# Fitting a nanobody to a helix-turn-helix regulator

How do you grip a protein surface where oily side chains lie right beside charged ones? Burying the oily groups pays, but stripping water from a charge costs energy unless it finds a partner. That is the problem posed by this site on a helix-turn-helix transcriptional regulator from Bacillales, and our binder is a nanobody.

Target: MPLSVPIWNEGRVGSVLRLLLMMEFGTLINACRTRAGFSQEKLAEMLNRSRSCISKFEKNKKTVDAETFFRVLDLTNSKDILFSIASGVDFVTIAQQILQVTGVGG

Starting nanobody: QVQLVEYGGGSVQAGGYLRLSCVASGSISSFIFIGWYRQAPGKERELVASIFVGGYPIYADSVKGRFTISRDNAKNTVYLQMNSLKPEDTAVYYCAARRFSYSSRQYWGQGTQVTVSS

Predicted starting complex, target first:
């Protein structure tokens, strides 16, 4: 399934576009969890979910609902990114900023 | 398909107040956020305030302390209370919303004019 299909070709690409959006949410969840210092197991416990569920969210293998996503932001003290989200900054860019600012290499 | 309609624009003197309403044609609980944006002549459209699922509001620095965003889920309506208005608040104000879904489409209203005279 080609992820390179342009967004302006929307008549054919509903499921491809879904995959792009799903992948971006997982990247944000991973960045926020990592910045907060939580293991996947710890975040899963806080959400009353399995670790496998968190791993699938982060790999974009499972769709996250809005309430769960917002709970992740709350639990990881990541509400600081909401202005960027509402301003139209893409989620991958936001995740990179989170990881770069915190010096995730440490 | 979602339609958003803005109400409450108009002309006021500096120091005055207005309340804008954004009414959605469907349930607002499916949006990750609903927000207000404005565009003054010759300028780019900018975020003014947004309210996220769960009721969490955010504001541009230029309006903090003067504007308040709120939502009424039963009426599918988001409000912007605009106090201590300044001439630089003059703009067309747009309501916009984005679903959490795969669509990523941002829905826009047609806009309402706010004019603040000195």
């Amino acid at each position: 399934m080609p992820l390179s299909v342009p967004i302006w070709n929307e008549g054919r690409v509903g499921s491809v576009l879904r995959l792009l959006l799903m992948m971006e949410f997982g990247t944000l969840i991973n960045a926020c969890r990592t910045r907060a210092g939580f293991s996947q197991e710890k975040l899963a416990e806080m959400l009353n979910r399995s670790r496998s569920c968190i791993s699938k969210f982060e790999k974009n293998k499972k769709t996250v609902d809005a309430e769960t996503f917002f709970r992740v932001l709350d639990l990881t003290n990541s509400k600081d990114i909401l202005f960027s989200i509402a301003s139209g900054v893409d989620f991958v860019t936001i995740a990179q900023q989170i990881l770069q600012v915190t010096g995730v290499g440490g | 398909q979602v339609q958003l309609v803005e109400y409450g624009g108009g002309s006021v003197q500096a120091g005055g107040y207005l309340r804008l309403s954004c009414v959605a044609s469907g349930s607002i609980s499916s949006f990750i956020f609903i927000g207000w944006y404005r565009q003054a002549p010759g300028k780019e459209r900018e975020l003014v305030a947004s309210i996220f699922v769960g009721g969490y509001p955010i504001y541009a620095d230029s309006v903090k302390g003067r504007f308040t965003i709120s939502r009424d889920n039963a009426k599918n309506t988001v409000y912007l209370q605009m106090n201590s208005l300044k001439p630089e608040d003059t703009a067309v104000y747009y309501c916009a919303a984005r679903r959490f879904s795969y669509s990523s489409r941002q829905y826009w209203g047609q806009g309402t004019q706010v004019t603040v005279s000195s």

Every structure and binding outcome here is computed, and nothing has been measured. Residues are numbered sequentially along each chain, without an antibody numbering scheme.

At the start, the nanobody's CDR1 and CDR2 loops and nearby framework cover target F70 and the helical stretch from K79 to A86, while CDR3 reaches target F25 and V64 to F69. Each round makes substitutions in the incumbent, the best design so far, and is judged against it.

## The loops and their helical footing

Problem 1: Is the R98L variant predicted to bind the target more strongly?

Solution: Yes, it appears to, and it becomes the incumbent. Neither arginine nor leucine at this CDR3 position holds a steady target contact. The pose shifts, however, bringing binder V53 against target E67 and binder W108 against target W8. The benefit is probably indirect, perhaps through how the loop settles without the charge.

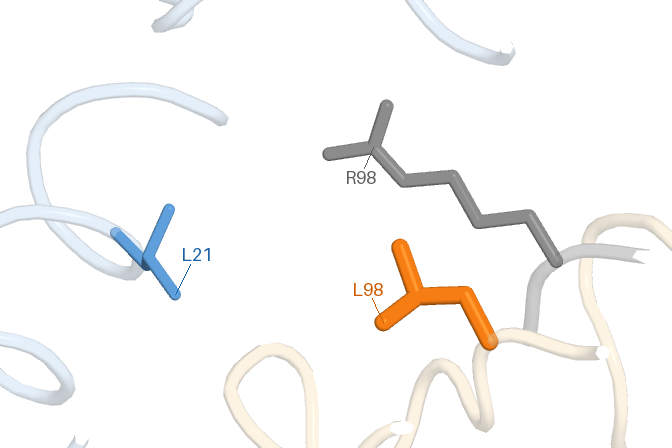
R98L near target L21, with the old side chain in gray, the new one in orange and target residues in blue. In every panel, a dashed line is a polar contact in that particular model; the discussion ignores those that don't recur across predictions.

Problem 2: Is predicted binding impaired by F33L?

Solution: Yes, it is impaired. In CDR1, leucine keeps phenylalanine's contacts with target I85 and A86 and adds W8, but binder V53 leaves target E67 and binder A60 leaves target F83. The flat ring may seat the surrounding interface better.

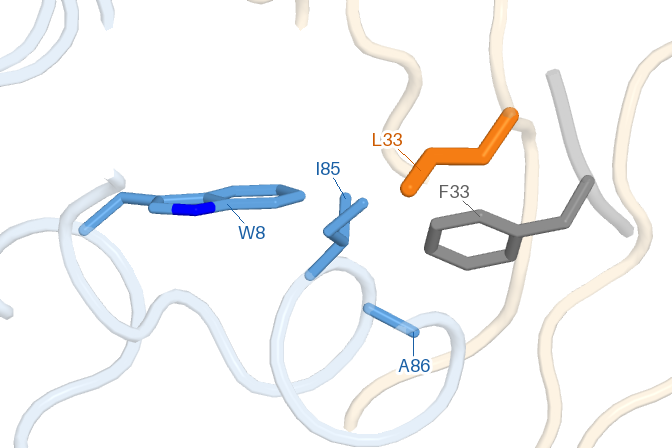
F33L with target W8, I85 and A86.

Problem 3: Can Y56E with S103D be regarded as beneficial for engaging the target?

Solution: No, the pair is predicted to be highly detrimental. Y56 in CDR2 lies against target F70, K79 and L82, whereas glutamate keeps only L82. Position 103 in CDR3 has no steady contact either way, and binder Q106 loses target W8. Lost ring packing is a plausible cause, though the substitutions are not separated.

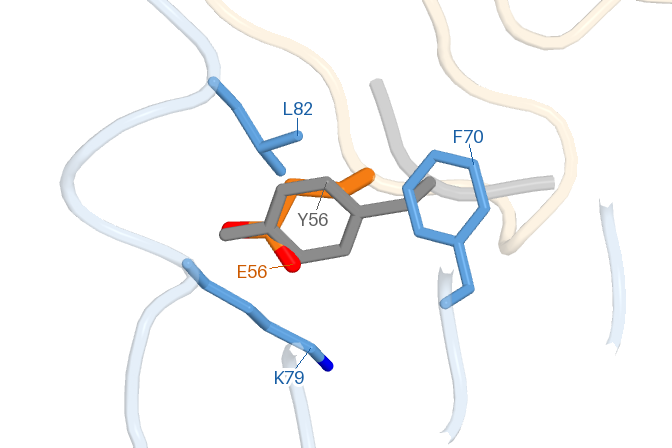
Y56E with target F70, K79 and L82.

Problem 4: Does the model expect R105A to bind more strongly?

Solution: No, it appears comparable. Neither side chain at this CDR3 position touches the target consistently, so there is apparently little to lose. The incumbent keeps R105.

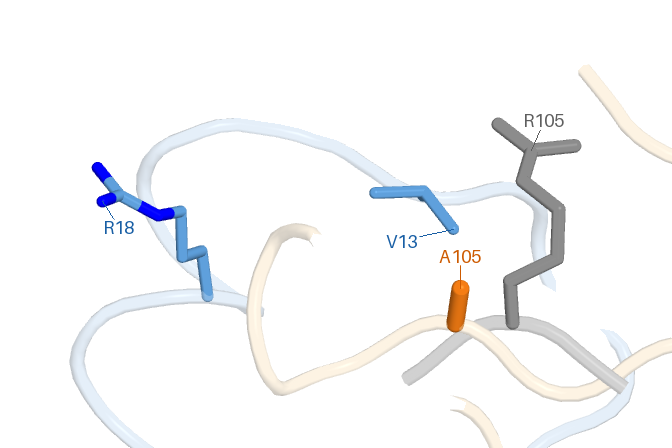
R105A near target V13 and R18.

Problem 5: Do F52L and Y56W together impair predicted binding?

Solution: Yes, severely. In CDR2, leucine retains target F70 and L82 but gives up I85 and A86, while tryptophan holds only K79, losing F70 and L82. The pose shifts and other contacts rearrange. Both positions lose hydrophobic packing, so this round alone cannot divide the blame.

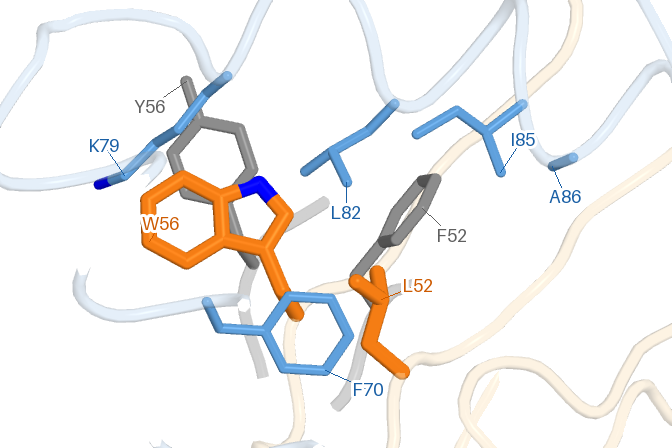
F52L and Y56W with target F70, K79, L82, I85 and A86.

Problem 6: Can F100K be considered beneficial?

Solution: No, it is predicted to be inconsequential, and F100 stays. Lysine in CDR3 preserves the contacts with target F25, V64, D65 and A66, dropping F69. Its carbon chain may stand in for part of the ring, with the charge tolerated near acidic D65.

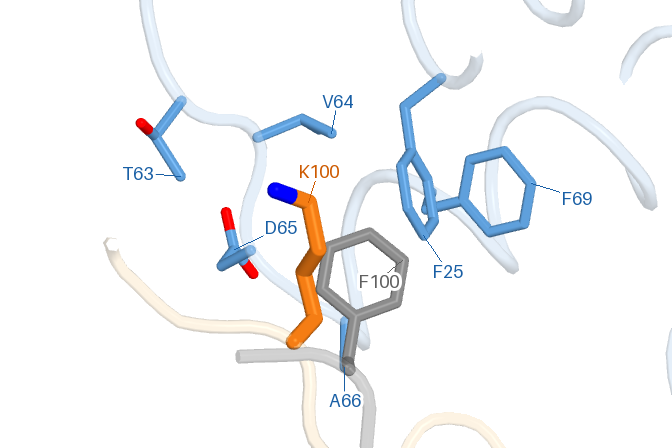
F100K with target F25, T63, V64, D65, A66 and F69.

Problem 7: Is the F33W variant predicted to bind more strongly?

Solution: No, it appears to bind far more weakly. Tryptophan adds target W8 to the I85 and A86 contacts, but binder F52 loses target I85, possibly crowded out. With leucine also worse, phenylalanine seems the best fit of the three.

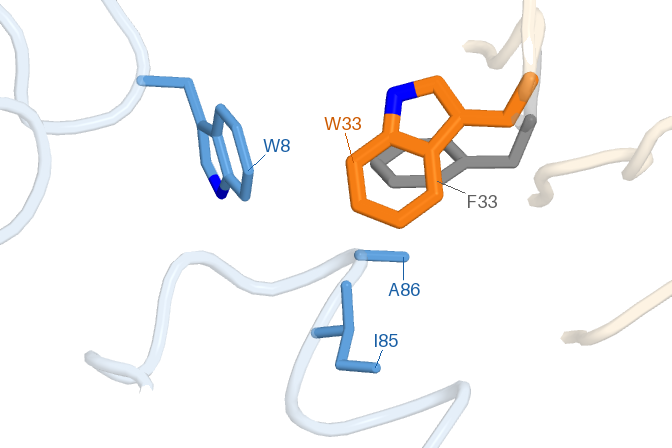
F33W with target W8, I85 and A86.

## CDR2 and the rim of the site

Problem 8: Is predicted binding impaired by V53Y?

Solution: No, it is preserved. Tyrosine keeps valine's contacts with target E67 and F70 and extends to A66. There seems to be room for a ring, but it brings no clear reward, so V53 stays.

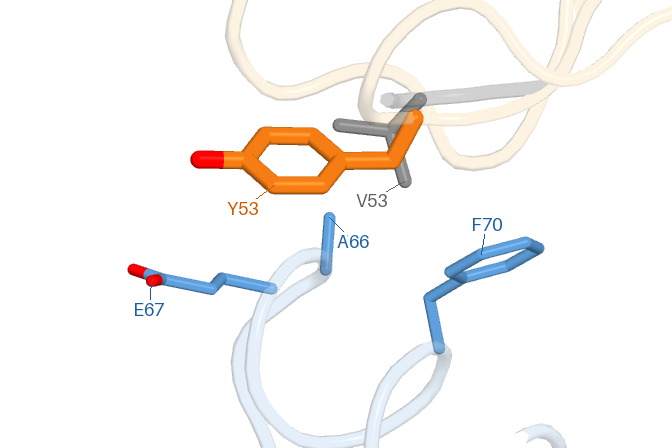
V53Y with target A66, E67 and F70.

Problem 9: Can F52L on its own be regarded as beneficial?

Solution: No, it is predicted to be highly detrimental. Phenylalanine spans target F70, L82, I85 and A86, while leucine again misses I85 and A86. Binder V53, A60 and F100 also lose target E67, F83 and F69, respectively. The ring appears to anchor the interface, and its removal could by itself explain round 5.

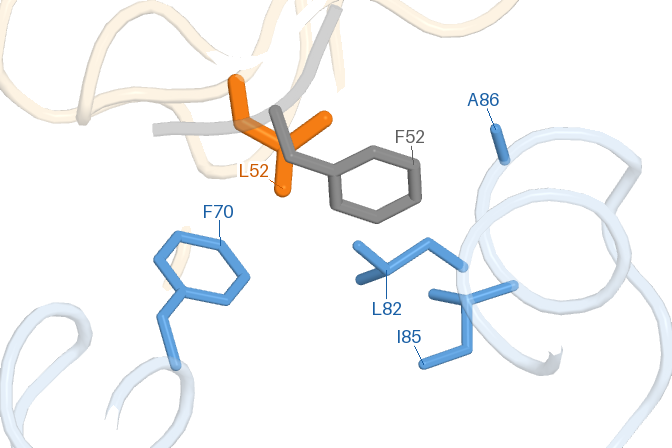
F52L with target F70, L82, I85 and A86.

Problem 10: Is the variant with Y56S and I58V predicted to bind more strongly?

Solution: No, it appears weaker. Serine loses target F70 and only grazes K79 and L82, while valine, also in CDR2, keeps isoleucine's contacts with target L82 and F83. The pose shifts, loosening contacts with target E67 and F69. The missing ring is the likelier culprit, but both side chains shrink.

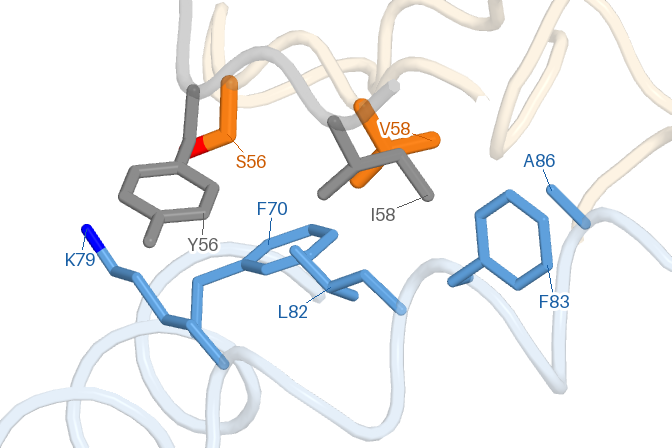
Y56S and I58V with target F70, K79, L82, F83 and A86.

Problem 11: Does Y56W with S104D impair predicted binding?

Solution: Yes, it does. Tryptophan covers tyrosine's partners plus target L73 and D74. In CDR3, serine brushes target R18 and L21, and aspartate only L21. The pose shifts and binder V53 loses target E67. Either substitution could be responsible, and a broader footprint clearly guarantees nothing.

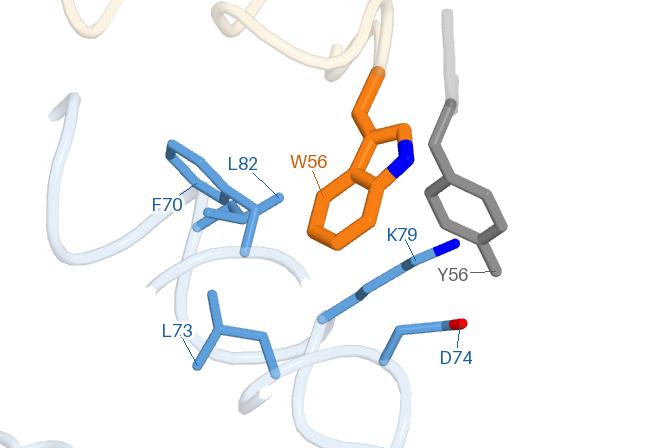
Y56W with target F70, L73, D74, K79 and L82.

## CDR3 and its CDR1 neighbor

Problem 12: Can Y102W be considered beneficial?

Solution: No, its predicted effect is negligible. Tyrosine has no steady contact here, and tryptophan reaches target T63. Touching this polar loop residue apparently adds little, and Y102 remains.

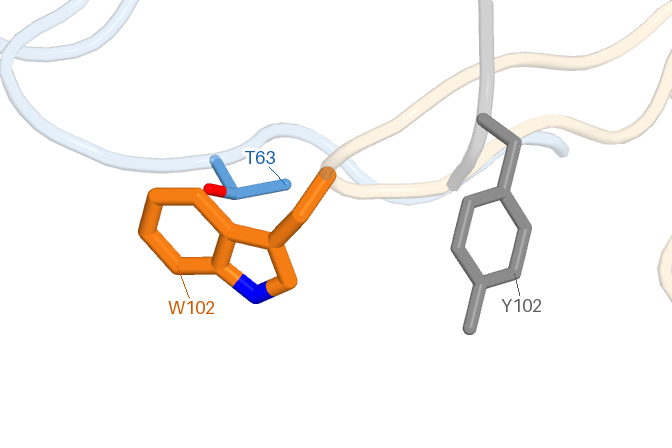
Y102W with target T63, the old binder laid onto the new pose.

Problem 13: Is the F100L variant predicted to bind more strongly?

Solution: Yes, it appears stronger and becomes the incumbent. Leucine keeps target F25, V64, A66 and F69 while releasing D65. Binder I32 and V53 both gain contact with target A66, suggesting that a smaller hydrophobic side chain lets the neighboring loops close in.

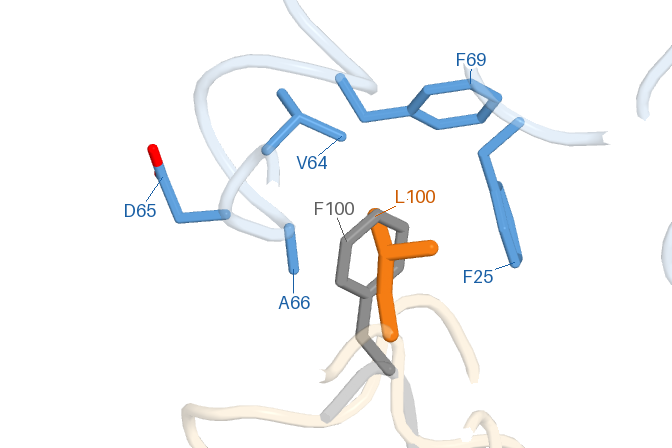
F100L with target F25, V64, D65, A66 and F69.

Problem 14: Is predicted binding impaired by S104N?

Solution: No, it holds steady. Serine now rests on target L21 and F25, whereas asparagine lightly brushes R18, L21, M22 and F25. Wider but looser contact seems an even trade, and S104 stays.

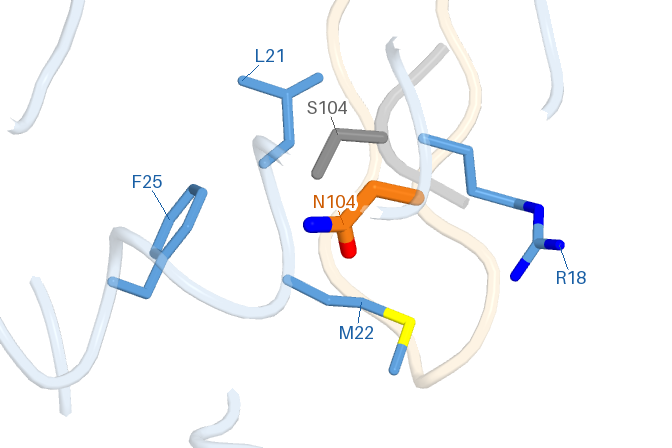
S104N with target R18, L21, M22 and F25.

Problem 15: Can I32L with L100M be regarded as beneficial?

Solution: Yes, the pair is predicted to help, and both enter the incumbent. In CDR1, leucine meets target A66 and F69 just as isoleucine does. Methionine keeps the partners of L100 and regains target D65. The reshaped side chains may fit better around target F69, but neither can take the credit alone.

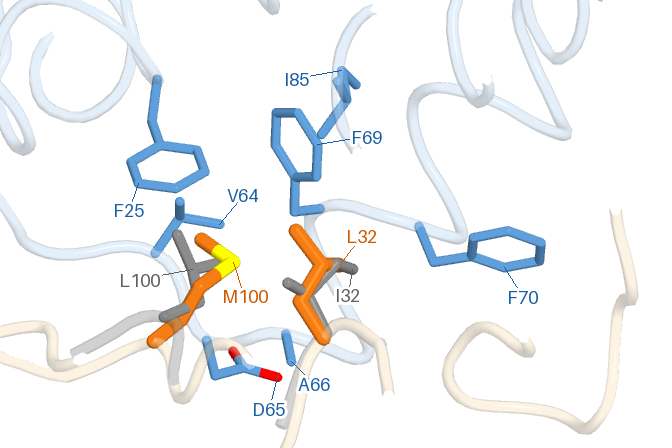
I32L and L100M with target F25, V64, D65, A66, F69, F70 and I85.

## Around target A66 and E67

Problem 16: Is the V53L variant expected to bind more strongly?

Solution: No, it appears weaker. Leucine touches target A66, E67 and F70, as valine does, but binder F52 loses target I85. Since tyrosine was tolerated in an earlier incumbent, bulk alone is an unlikely explanation. Leucine's shape may disturb its neighbor.

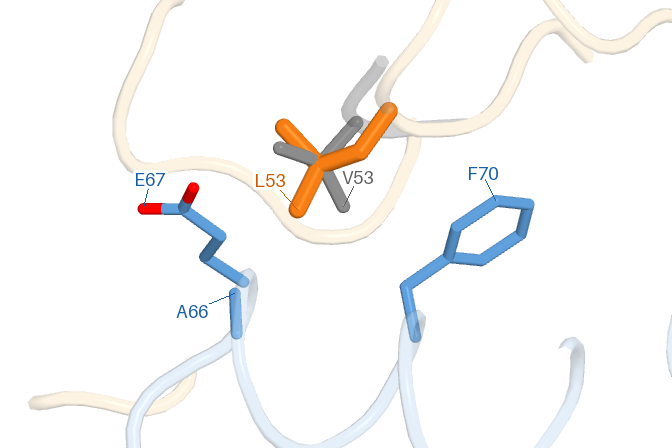
V53L with target A66, E67 and F70.

Problem 17: Do L32M and V53M together impair predicted binding?

Solution: Yes, they do. M32 trades target A66 and F69 for F25, and M53 keeps A66 but loses E67 and F70. Binder F33 swaps target W8 for L82, and binder F52 loses target I85 and A86. One or both flexible chains may unsettle the aromatic core.

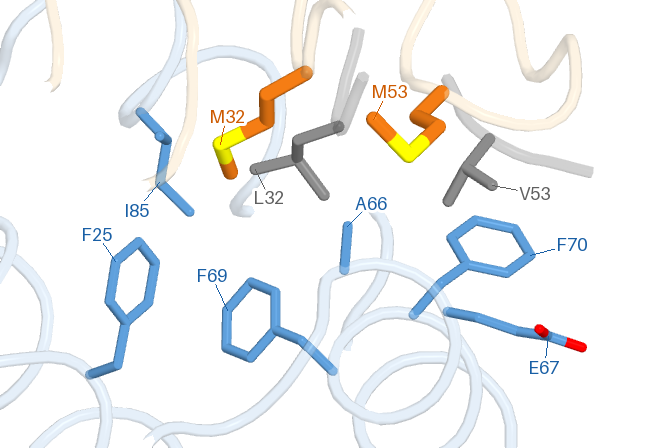
L32M and V53M with target F25, A66, E67, F69, F70 and I85.

Problem 18: Can V53D be considered beneficial?

Solution: No, it is predicted to be highly detrimental. Aspartate retains only target A66, losing E67 and F70. A carboxylate is probably repelled by the glutamate and makes a poor partner for the ring.

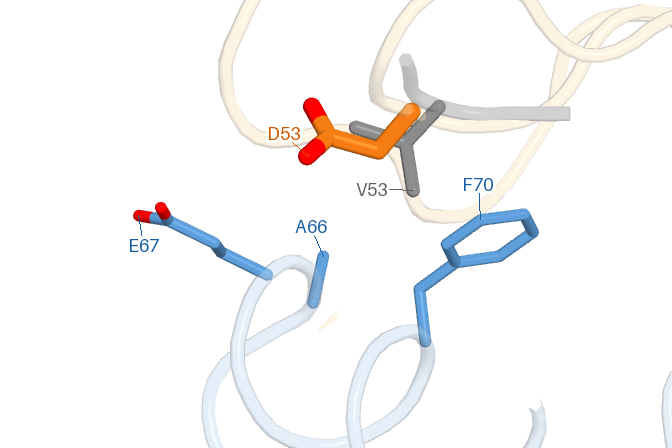
V53D with target A66, E67 and F70.

## What this target wants

The best design comes from round 15 and carries I32L, R98L and F100M. It is predicted to bind far better than the starting nanobody, with a confidently modelled interface.

Final nanobody: QVQLVEYGGGSVQAGGYLRLSCVASGSISSFLFIGWYRQAPGKERELVASIFVGGYPIYADSVKGRFTISRDNAKNTVYLQMNSLKPEDTAVYYCAALRMSYSSRQYWGQGTQVTVSS

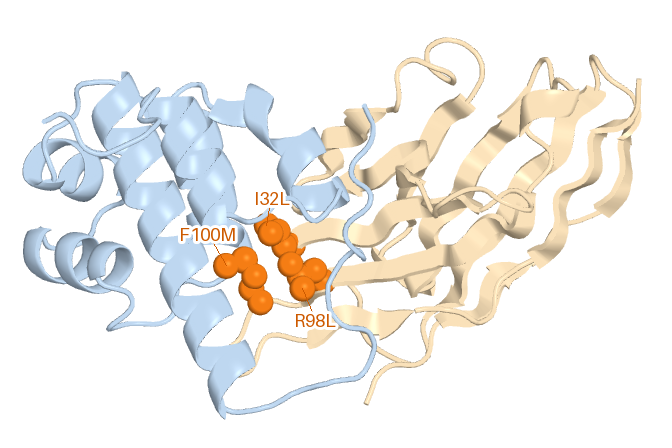
The final complex, with the target in pale blue, the binder in pale orange and side chains that differ from the start as orange spheres.

The predictions favor a closely fitted aromatic core. Binder F52 spans target F70, L82, I85 and A86, with binder F33 alongside at target W8 and A86. Tyrosine is favored at binder position 56, although its replacements were only tried in pairs. Binder L47, I58 and A60 cover target F83, while binder Y37 and Q106 hydrogen-bond to the target backbone.

Around target F25, A66 and F69, the predictions favor nonaromatic hydrophobes, with binder L32 and M100 the best combination tried. Valine suits binder position 53, and leucine beats arginine at 98 without steady target contact. The changes tried singly at binder positions 102, 104 and 105 make little difference.

The predictions argue against shrinking F52, making F33 smaller or larger, or placing an acid at position 53 beside target E67. Above all, they discourage reaching for extra contacts at the expense of the packing already in place.